Fitting a nanobody to the helices of a Mucispirillum HPt domain

The site on this HPt domain-containing protein from Mucispirillum posed a mixed chemical problem. Its helices displayed small and hydrophobic side chains alongside polar and charged ones, many of them acidic. A binder had to cover the nonpolar surface while leaving those charged groups either partnered or in water.

All structures and outcomes here were computed, so every statement about binding is a prediction untested by experiment. Residues are numbered sequentially along each chain, without an antibody numbering scheme.

Target sequence: MKVDMETLAKSTGISNIEQLKGFVNDFFTICSKDLARIPQVIEKGDNEALIRHSHNIYGAAYRLRLEDIKQAAACLVRAANNMETEKYDKLYDELAEVFTTSSLDYKETA

Starting nanobody: QVQLQESGGGLVQAGGSLRLSCAASGSVRSDNLRGWYRQAPGKQREFVAISFLDVTNEAGSVKGRFTISRDNAKNTVYLQMNSLEPEDTAVYYCNVILRSQRYWGQGTQVTVSA

A model of the two together, with the target as the first chain:
Amino acid sequence: MKVDMETLAKSTGISNIEQLKGFVNDFFTICSKDLARIPQVIEKGDNEALIRHSHNIYGAAYRLRLEDIKQAAACLVRAANNMETEKYDKLYDELAEVFTTSSLDYKETA
Amino acid sequence: QVQLQESGGGLVQAGGSLRLSCAASGSVRSDNLRGWYRQAPGKQREFVAISFLDVTNEAGSVKGRFTISRDNAKNTVYLQMNSLEPEDTAVYYCNVILRSQRYWGQGTQVTVSA
């Protein structure tokens, strides 16, 4: 997704652009760690950890109005809550794609 | 076209080291999420390591012994395997996520003798 600071400032209500950049930087730094842990928690069948990591990404994306990341994370959270284990790999791959492309777009335009 | 080529597997004594390579070509970019998985005979494929952006993570069973790294100029990811144990014997597969799909290499055999 495109990460446009002026649009985010309007949708989040955060008028201090430098502070908003700090929150977005922290989002990509912190939530990257959650994203990196998900493959092994899926493999180990640790569904509680899967919910925790995916929900951390979901909640942070929701607060920053990062809508495409939020939606992809929500799908994984929903599947994890419903124990739909056959969907985990595909939903993770979708989240990982939108997360990594959005991070690169932000860094290239910020 | 997505093409992944693993290399660097072989036979090594316990305590030894190997470095696996996975060169990518076609539409794969160096910033795509890359990983290593392994499959021992009679077992399910298991996660080993992941690399994307400036983040890496290795599975708990190999943490401290295995390190994923990459060379963006060569579009290649590496798995440095130190302090190898017989339990590390497996076919090692690299993979990439591209356009929300995961693509796999052919695999390379690693055999660790006691």

In the starting model, the nanobody's CDR2 lay across target S32, L35 and A36, with framework residue F47 nearby against target P39 and Q40. CDR3 faced the acidic target residues D93, E94 and E97, while CDR1 reached target L104. Each mutant was made from the best design so far, the incumbent, and compared with it.

The first mutant carried I97K in CDR3, replacing an isoleucine that rested against target D93. It ranked far lower, and no reliable bound arrangement emerged. Lysine beside aspartate looks attractive on paper, but giving up a branched hydrophobic side chain may have cost more than the charge could repay.

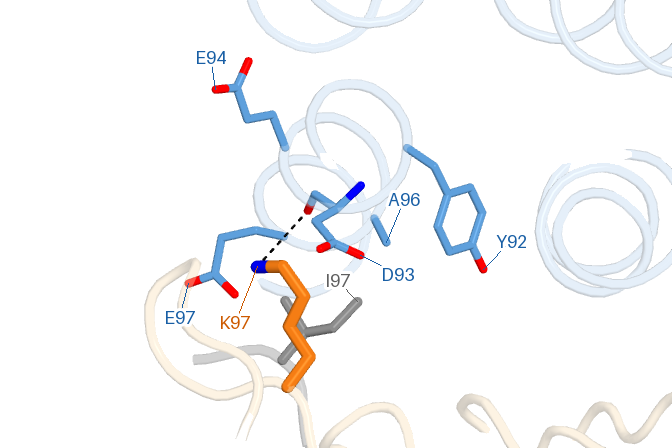
The I97K substitution near target Y92, D93, E94, A96 and E97, with the old side chain gray, the new one orange and target residues blue. In every panel, a dashed line is a polar contact in that particular model; the text goes by what most predictions agree on, which may be fewer bonds.

In CDR1, D31N converted an aspartate lying against target L104 into its neutral amide. This was expected to help, and the mutant became the incumbent. N31 kept the L104 contact, and binder L33 now met target Y92. Removing a negative charge beside a leucine, on an acidic face, plausibly made this loop easier to bury.

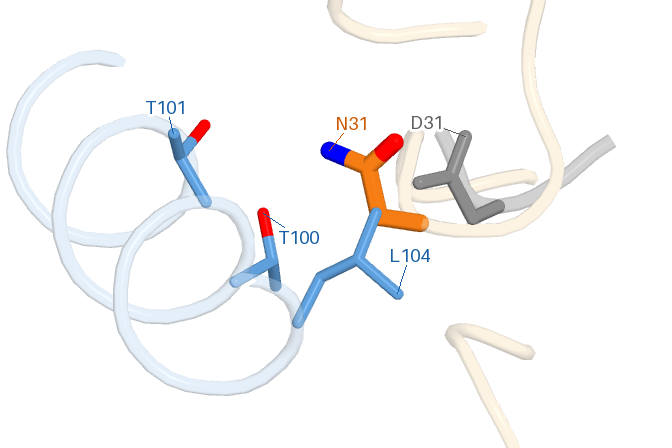
Position 31 in D31N, with target T100, T101 and L104.

N57V and S100N came together. In CDR2, N57 had touched target A36 and hydrogen-bonded to its backbone, while S100 in CDR3 had leaned on target E94. The pair was expected to hurt badly, and the complex could not be modelled with confidence. Valine cannot make a side-chain hydrogen bond, but either substitution could have been responsible.

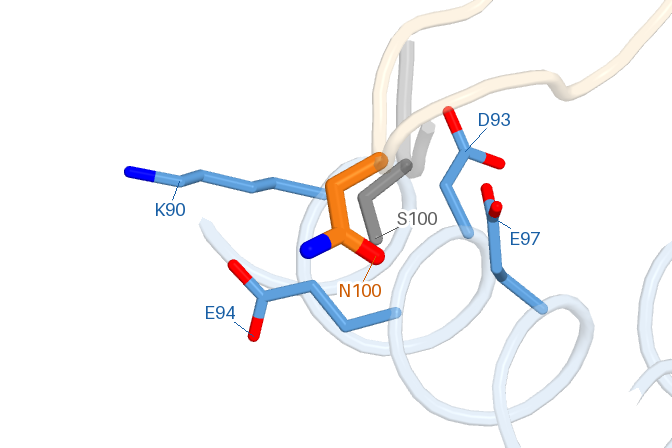
The S100N substitution, shown with target K90, D93, E94 and E97.

I97R offered arginine in place of the isoleucine against target D93. The mutant ranked lower. R97 formed a salt bridge with D93 and touched target Y92, and binder L33 gained target A96, yet these contacts were not enough. Together with the lysine result, this suggested that position 97 was better served by compact hydrophobic packing than by a long cation.

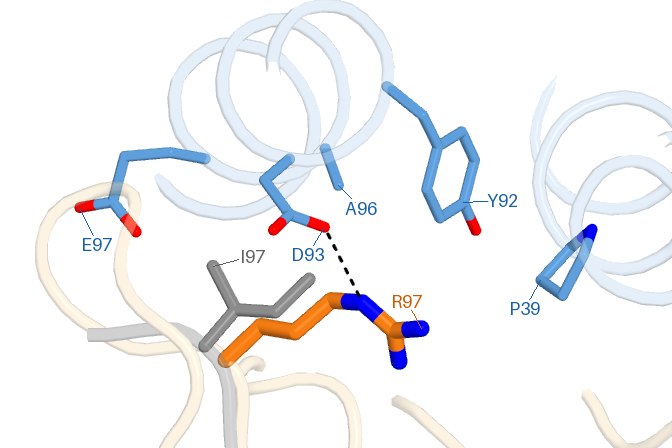
The I97R substitution among target P39, Y92, D93, A96 and E97.

Another mutant combined N57D with S100T, again altering the asparagine bonded to the backbone of target A36 and the serine beside target E94. It fell far below the incumbent, with no dependable docking geometry. Aspartate lacks the amide that can donate a hydrogen bond to a backbone carbonyl, a possible explanation, although the threonine's share remained unknown.

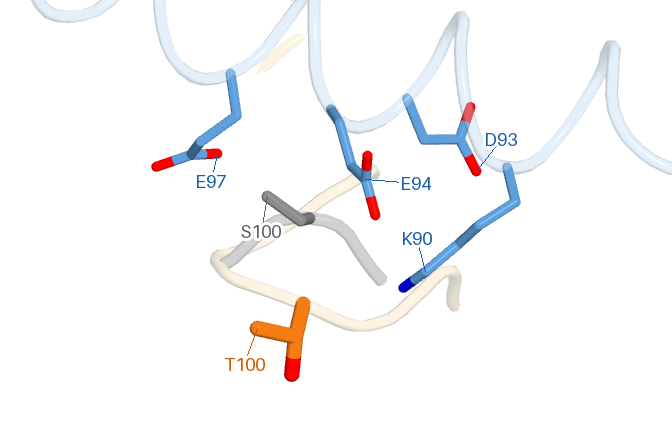
S100T laid onto the earlier design's pose, with target K90, D93, E94 and E97.

R99T and S100F changed adjacent CDR3 residues, the arginine having made a backbone hydrogen bond with target E97 and the serine having touched target E94. Predicted binding suffered greatly, and the placement of the nanobody became uncertain. Removing a positive charge and adding an aromatic ring could each be unfavorable beside these glutamates.

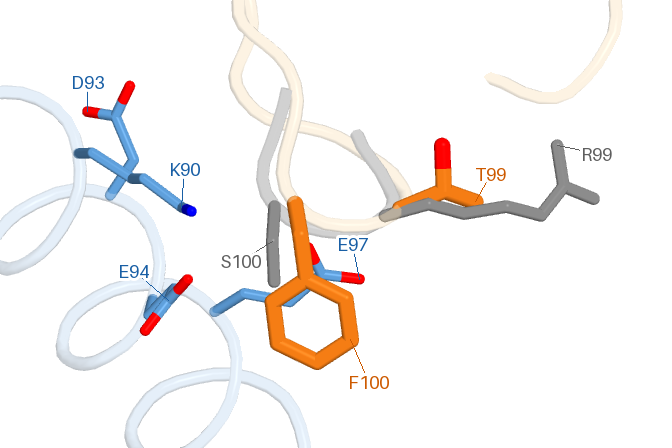
R99T and S100F, with target K90, D93, E94 and E97.

R102E reversed the charge of a CDR3 arginine that lay against target D93 and formed a salt bridge with it. The ranking dropped steeply, and no trustworthy complex was obtained. The likely cause was the replacement of an attractive ion pair with two carboxylates facing each other.

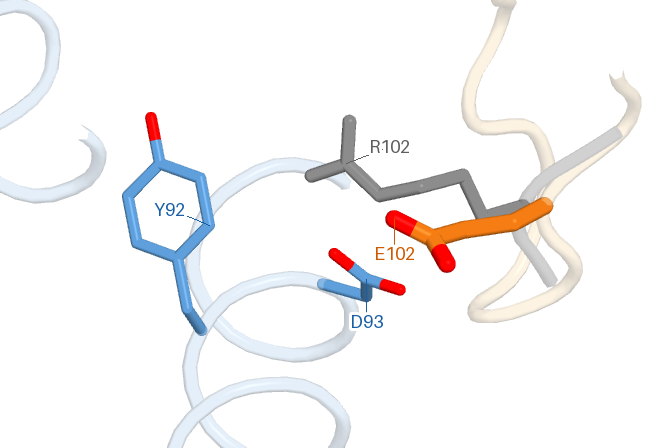
R102E laid onto the earlier design's pose, beside target Y92 and D93.

F52V shrank a CDR2 phenylalanine that covered target S32, L35, A36 and T100. The mutant ranked higher and took over as incumbent, keeping D31N. Valine retained S32, L35 and A36 but no longer reached T100. Binder N31 now hydrogen-bonded to the T100 backbone and binder I97 met target A96, while the salt bridge from binder D54 to target K107 disappeared. The smaller side chain may have let the neighboring loops settle more closely onto the helices.

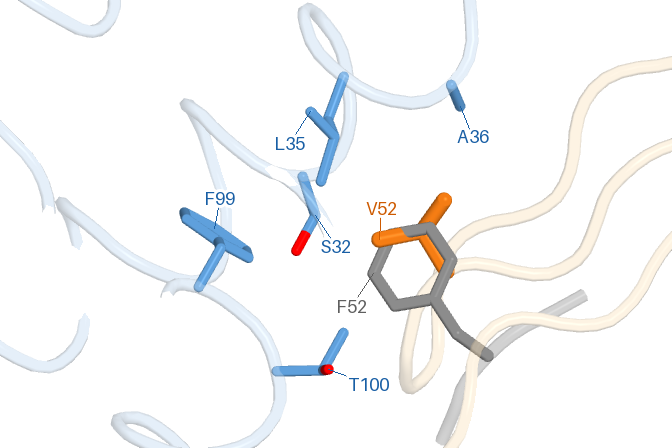
The F52V substitution, with target S32, L35, A36, F99 and T100.

L33P put proline into CDR1 where leucine had touched target Y92. The ranking was essentially unchanged, so the incumbent stayed. P33 contacted target T100 instead, binder N31 rearranged its bonding to that threonine, and binder N57 gained a hydrogen bond to target Q40. Binder I50 and V52, however, lost target P39 and S32, respectively. The gains and losses appeared to cancel.

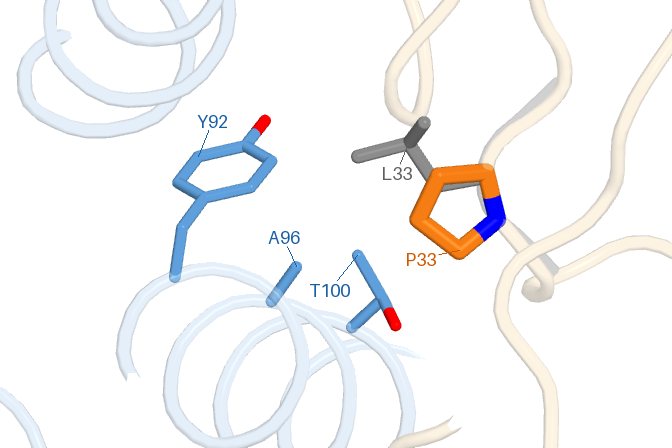
Position 33 in L33P, with target Y92, A96 and T100.

S100R exchanged the serine next to target E94 for arginine. It was expected neither to help nor to hurt, and was not kept. R100 made a backbone hydrogen bond with target E97 but no salt bridge. Binder V52 and G60 gained contacts with target F99 and Q40, respectively, while binder L33 and I97 lost their packing around target Y92. Position 100 could evidently accept a larger residue, though nearby acids did not guarantee that a positive charge would pay.

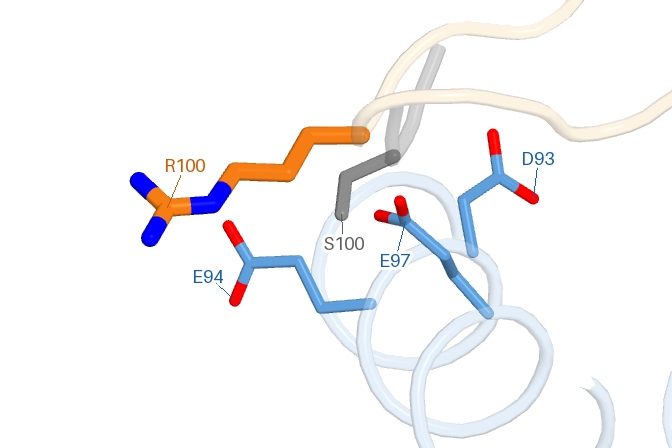
The S100R substitution beside target D93, E94 and E97.

R102E was then tried on the incumbent containing V52, in which the arginine formed salt bridges with both target D89 and D93. It was again expected to hurt severely. This time the model showed E102 close to the like-charged D93, and binder L33 had lost target Y92. The same result in both backgrounds supported an electrostatic role for R102.

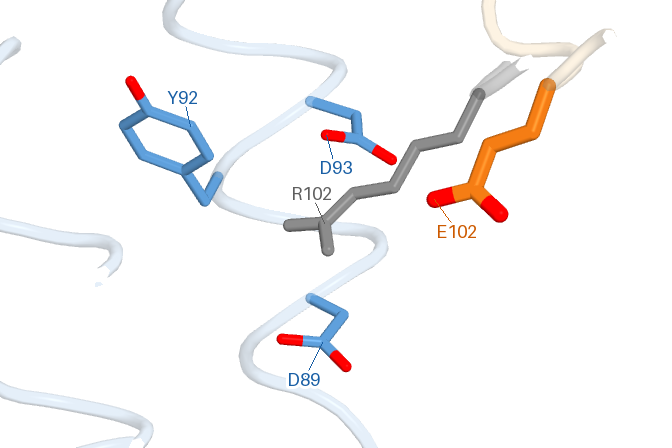
The R102E substitution, with target D89, Y92 and D93.

V52M lengthened the side chain resting on target S32, L35 and A36. This mutant ranked much lower. Methionine reached target T100, as phenylalanine had, and the salt bridge between binder D54 and target K107 returned, while binder I97 lost target A96. Both larger residues thus gave a similar contact pattern and fared worse than valine, suggesting that bulk here interfered with the fit elsewhere.

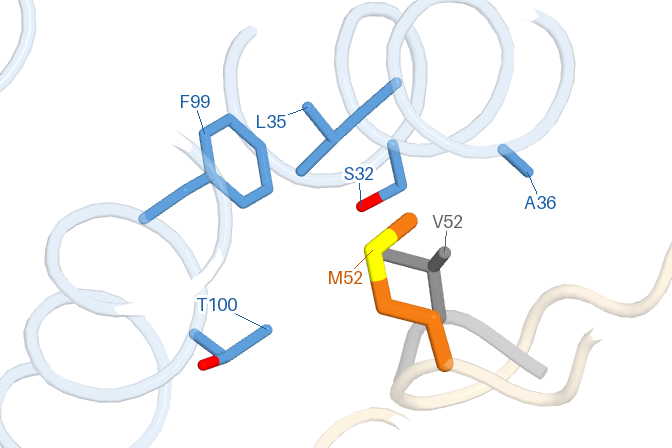
The V52M substitution, with target S32, L35, A36, F99 and T100.

D54W and V55W placed tryptophans side by side in CDR2, where D54 had only grazed target K107 and V55 had lain against target S32 and K33. A large loss of predicted binding followed. W54 found no consistent partner, and W55 touched the same residues as valine. The rings apparently added bulk without engaging new parts of the target, though their effects could not be separated.

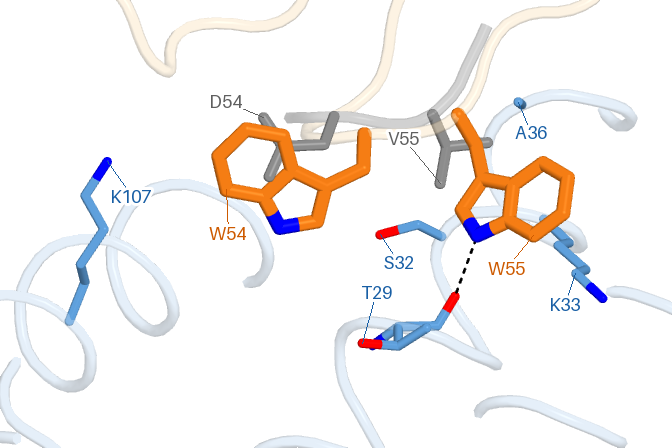
D54W and V55W, with target T29, S32, K33, A36 and K107.

L33F introduced an aromatic ring in place of the leucine against target Y92. It ranked far below the incumbent. F33 still touched Y92, but binder F47 lost target P39, binder V52 lost target S32, and binder E46 moved away from the like-charged target E43. Since the smaller proline had been tolerated, the ring may have been too large, nudging the nanobody off the other helix.

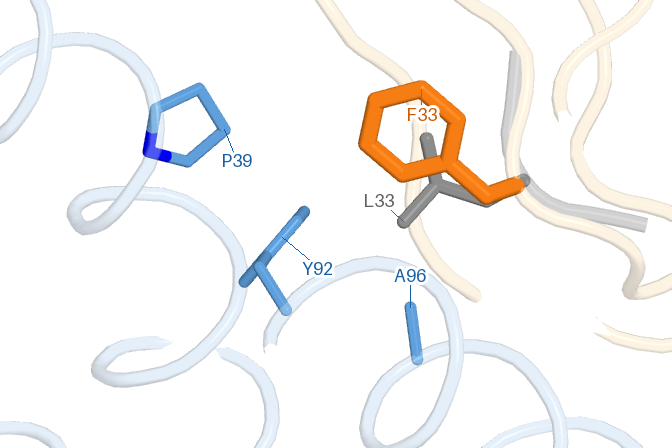
The L33F substitution, with target P39, Y92 and A96.

N57Y was paired with L98A. The asparagine had touched target A36 and bonded to its backbone, whereas the CDR3 leucine had merely brushed target E97. The combination was expected to help and became the new incumbent. Y57 spread over target A36, R37 and Q40 and hydrogen-bonded to Q40, while A98 remained marginal to the interface. Binder R29 gained a salt bridge with target E97 and hydrogen bonds to target T100 and T101, and binder N31 left target L104.

The backbone bond from position 57 was therefore dispensable, at least with a residue offering broad packing and another hydrogen bond. Alanine may also have given CDR1 room to move, so neither substitution could take sole credit.

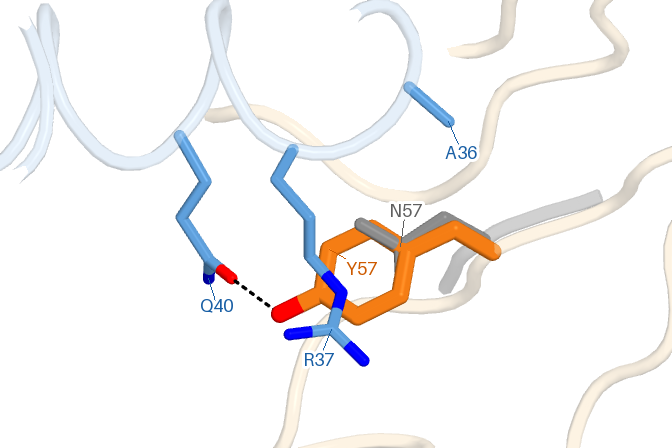
The N57Y substitution, with target A36, R37 and Q40.

R29P and N32R altered CDR1 together. R29 had held a salt bridge to target E97 and hydrogen bonds to target T100 and T101, while N32 had scarcely reached E97 and T100. The mutant ranked far lower. R32 formed salt bridges with target D93 and E97, but P29 made no lasting contact, and binder V52 and L53 lost target F99 and F28, respectively. The new ion pairs seemingly could not offset the lost bonds and packing, although proline's rigidity or crowding by arginine could also have contributed.

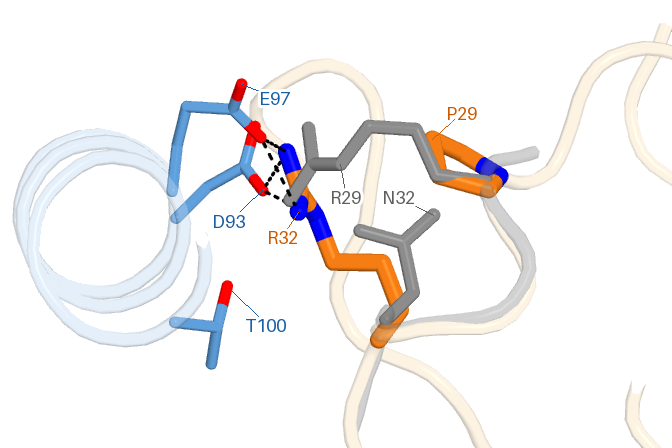
R29P and N32R with the old binder laid onto the new pose, beside target D93, E97 and T100.

The best design overall carried D31N, F52V, N57Y and L98A. It ranked far higher than the starting nanobody, and its interface was predicted with confidence.

Final nanobody: QVQLQESGGGLVQAGGSLRLSCAASGSVRSNNLRGWYRQAPGKQREFVAISVLDVTYEAGSVKGRFTISRDNAKNTVYLQMNSLEPEDTAVYYCNVIARSQRYWGQGTQVTVSA

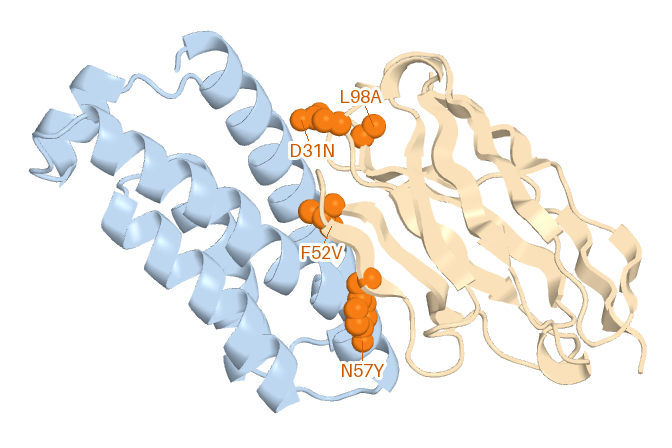
The whole final complex, with the target pale blue, the binder pale orange and side chains that differ from the start as orange spheres.

For this target, the predictions favored closely fitted hydrophobic residues: a small valine at binder position 52 over target S32, L35, A36 and F99, isoleucine at 97 against target Y92, D93 and A96, and nothing as bulky as phenylalanine at 33. Binder F47, I50, L53 and V55 extended the packing, and tyrosine at 57, tested only alongside alanine at 98, covered target A36, R37 and Q40. The favored polar contacts came from a neutral amide at binder position 31 by target T100, arginine at 102 facing target D89 and D93, and probably arginine at 29 facing target E97, T100 and T101.

The predictions argued against a negative charge at 102, long cations at 97, larger side chains at 52 and paired tryptophans at 54 and 55. Added salt bridges did not rescue mutants that gave up close packing.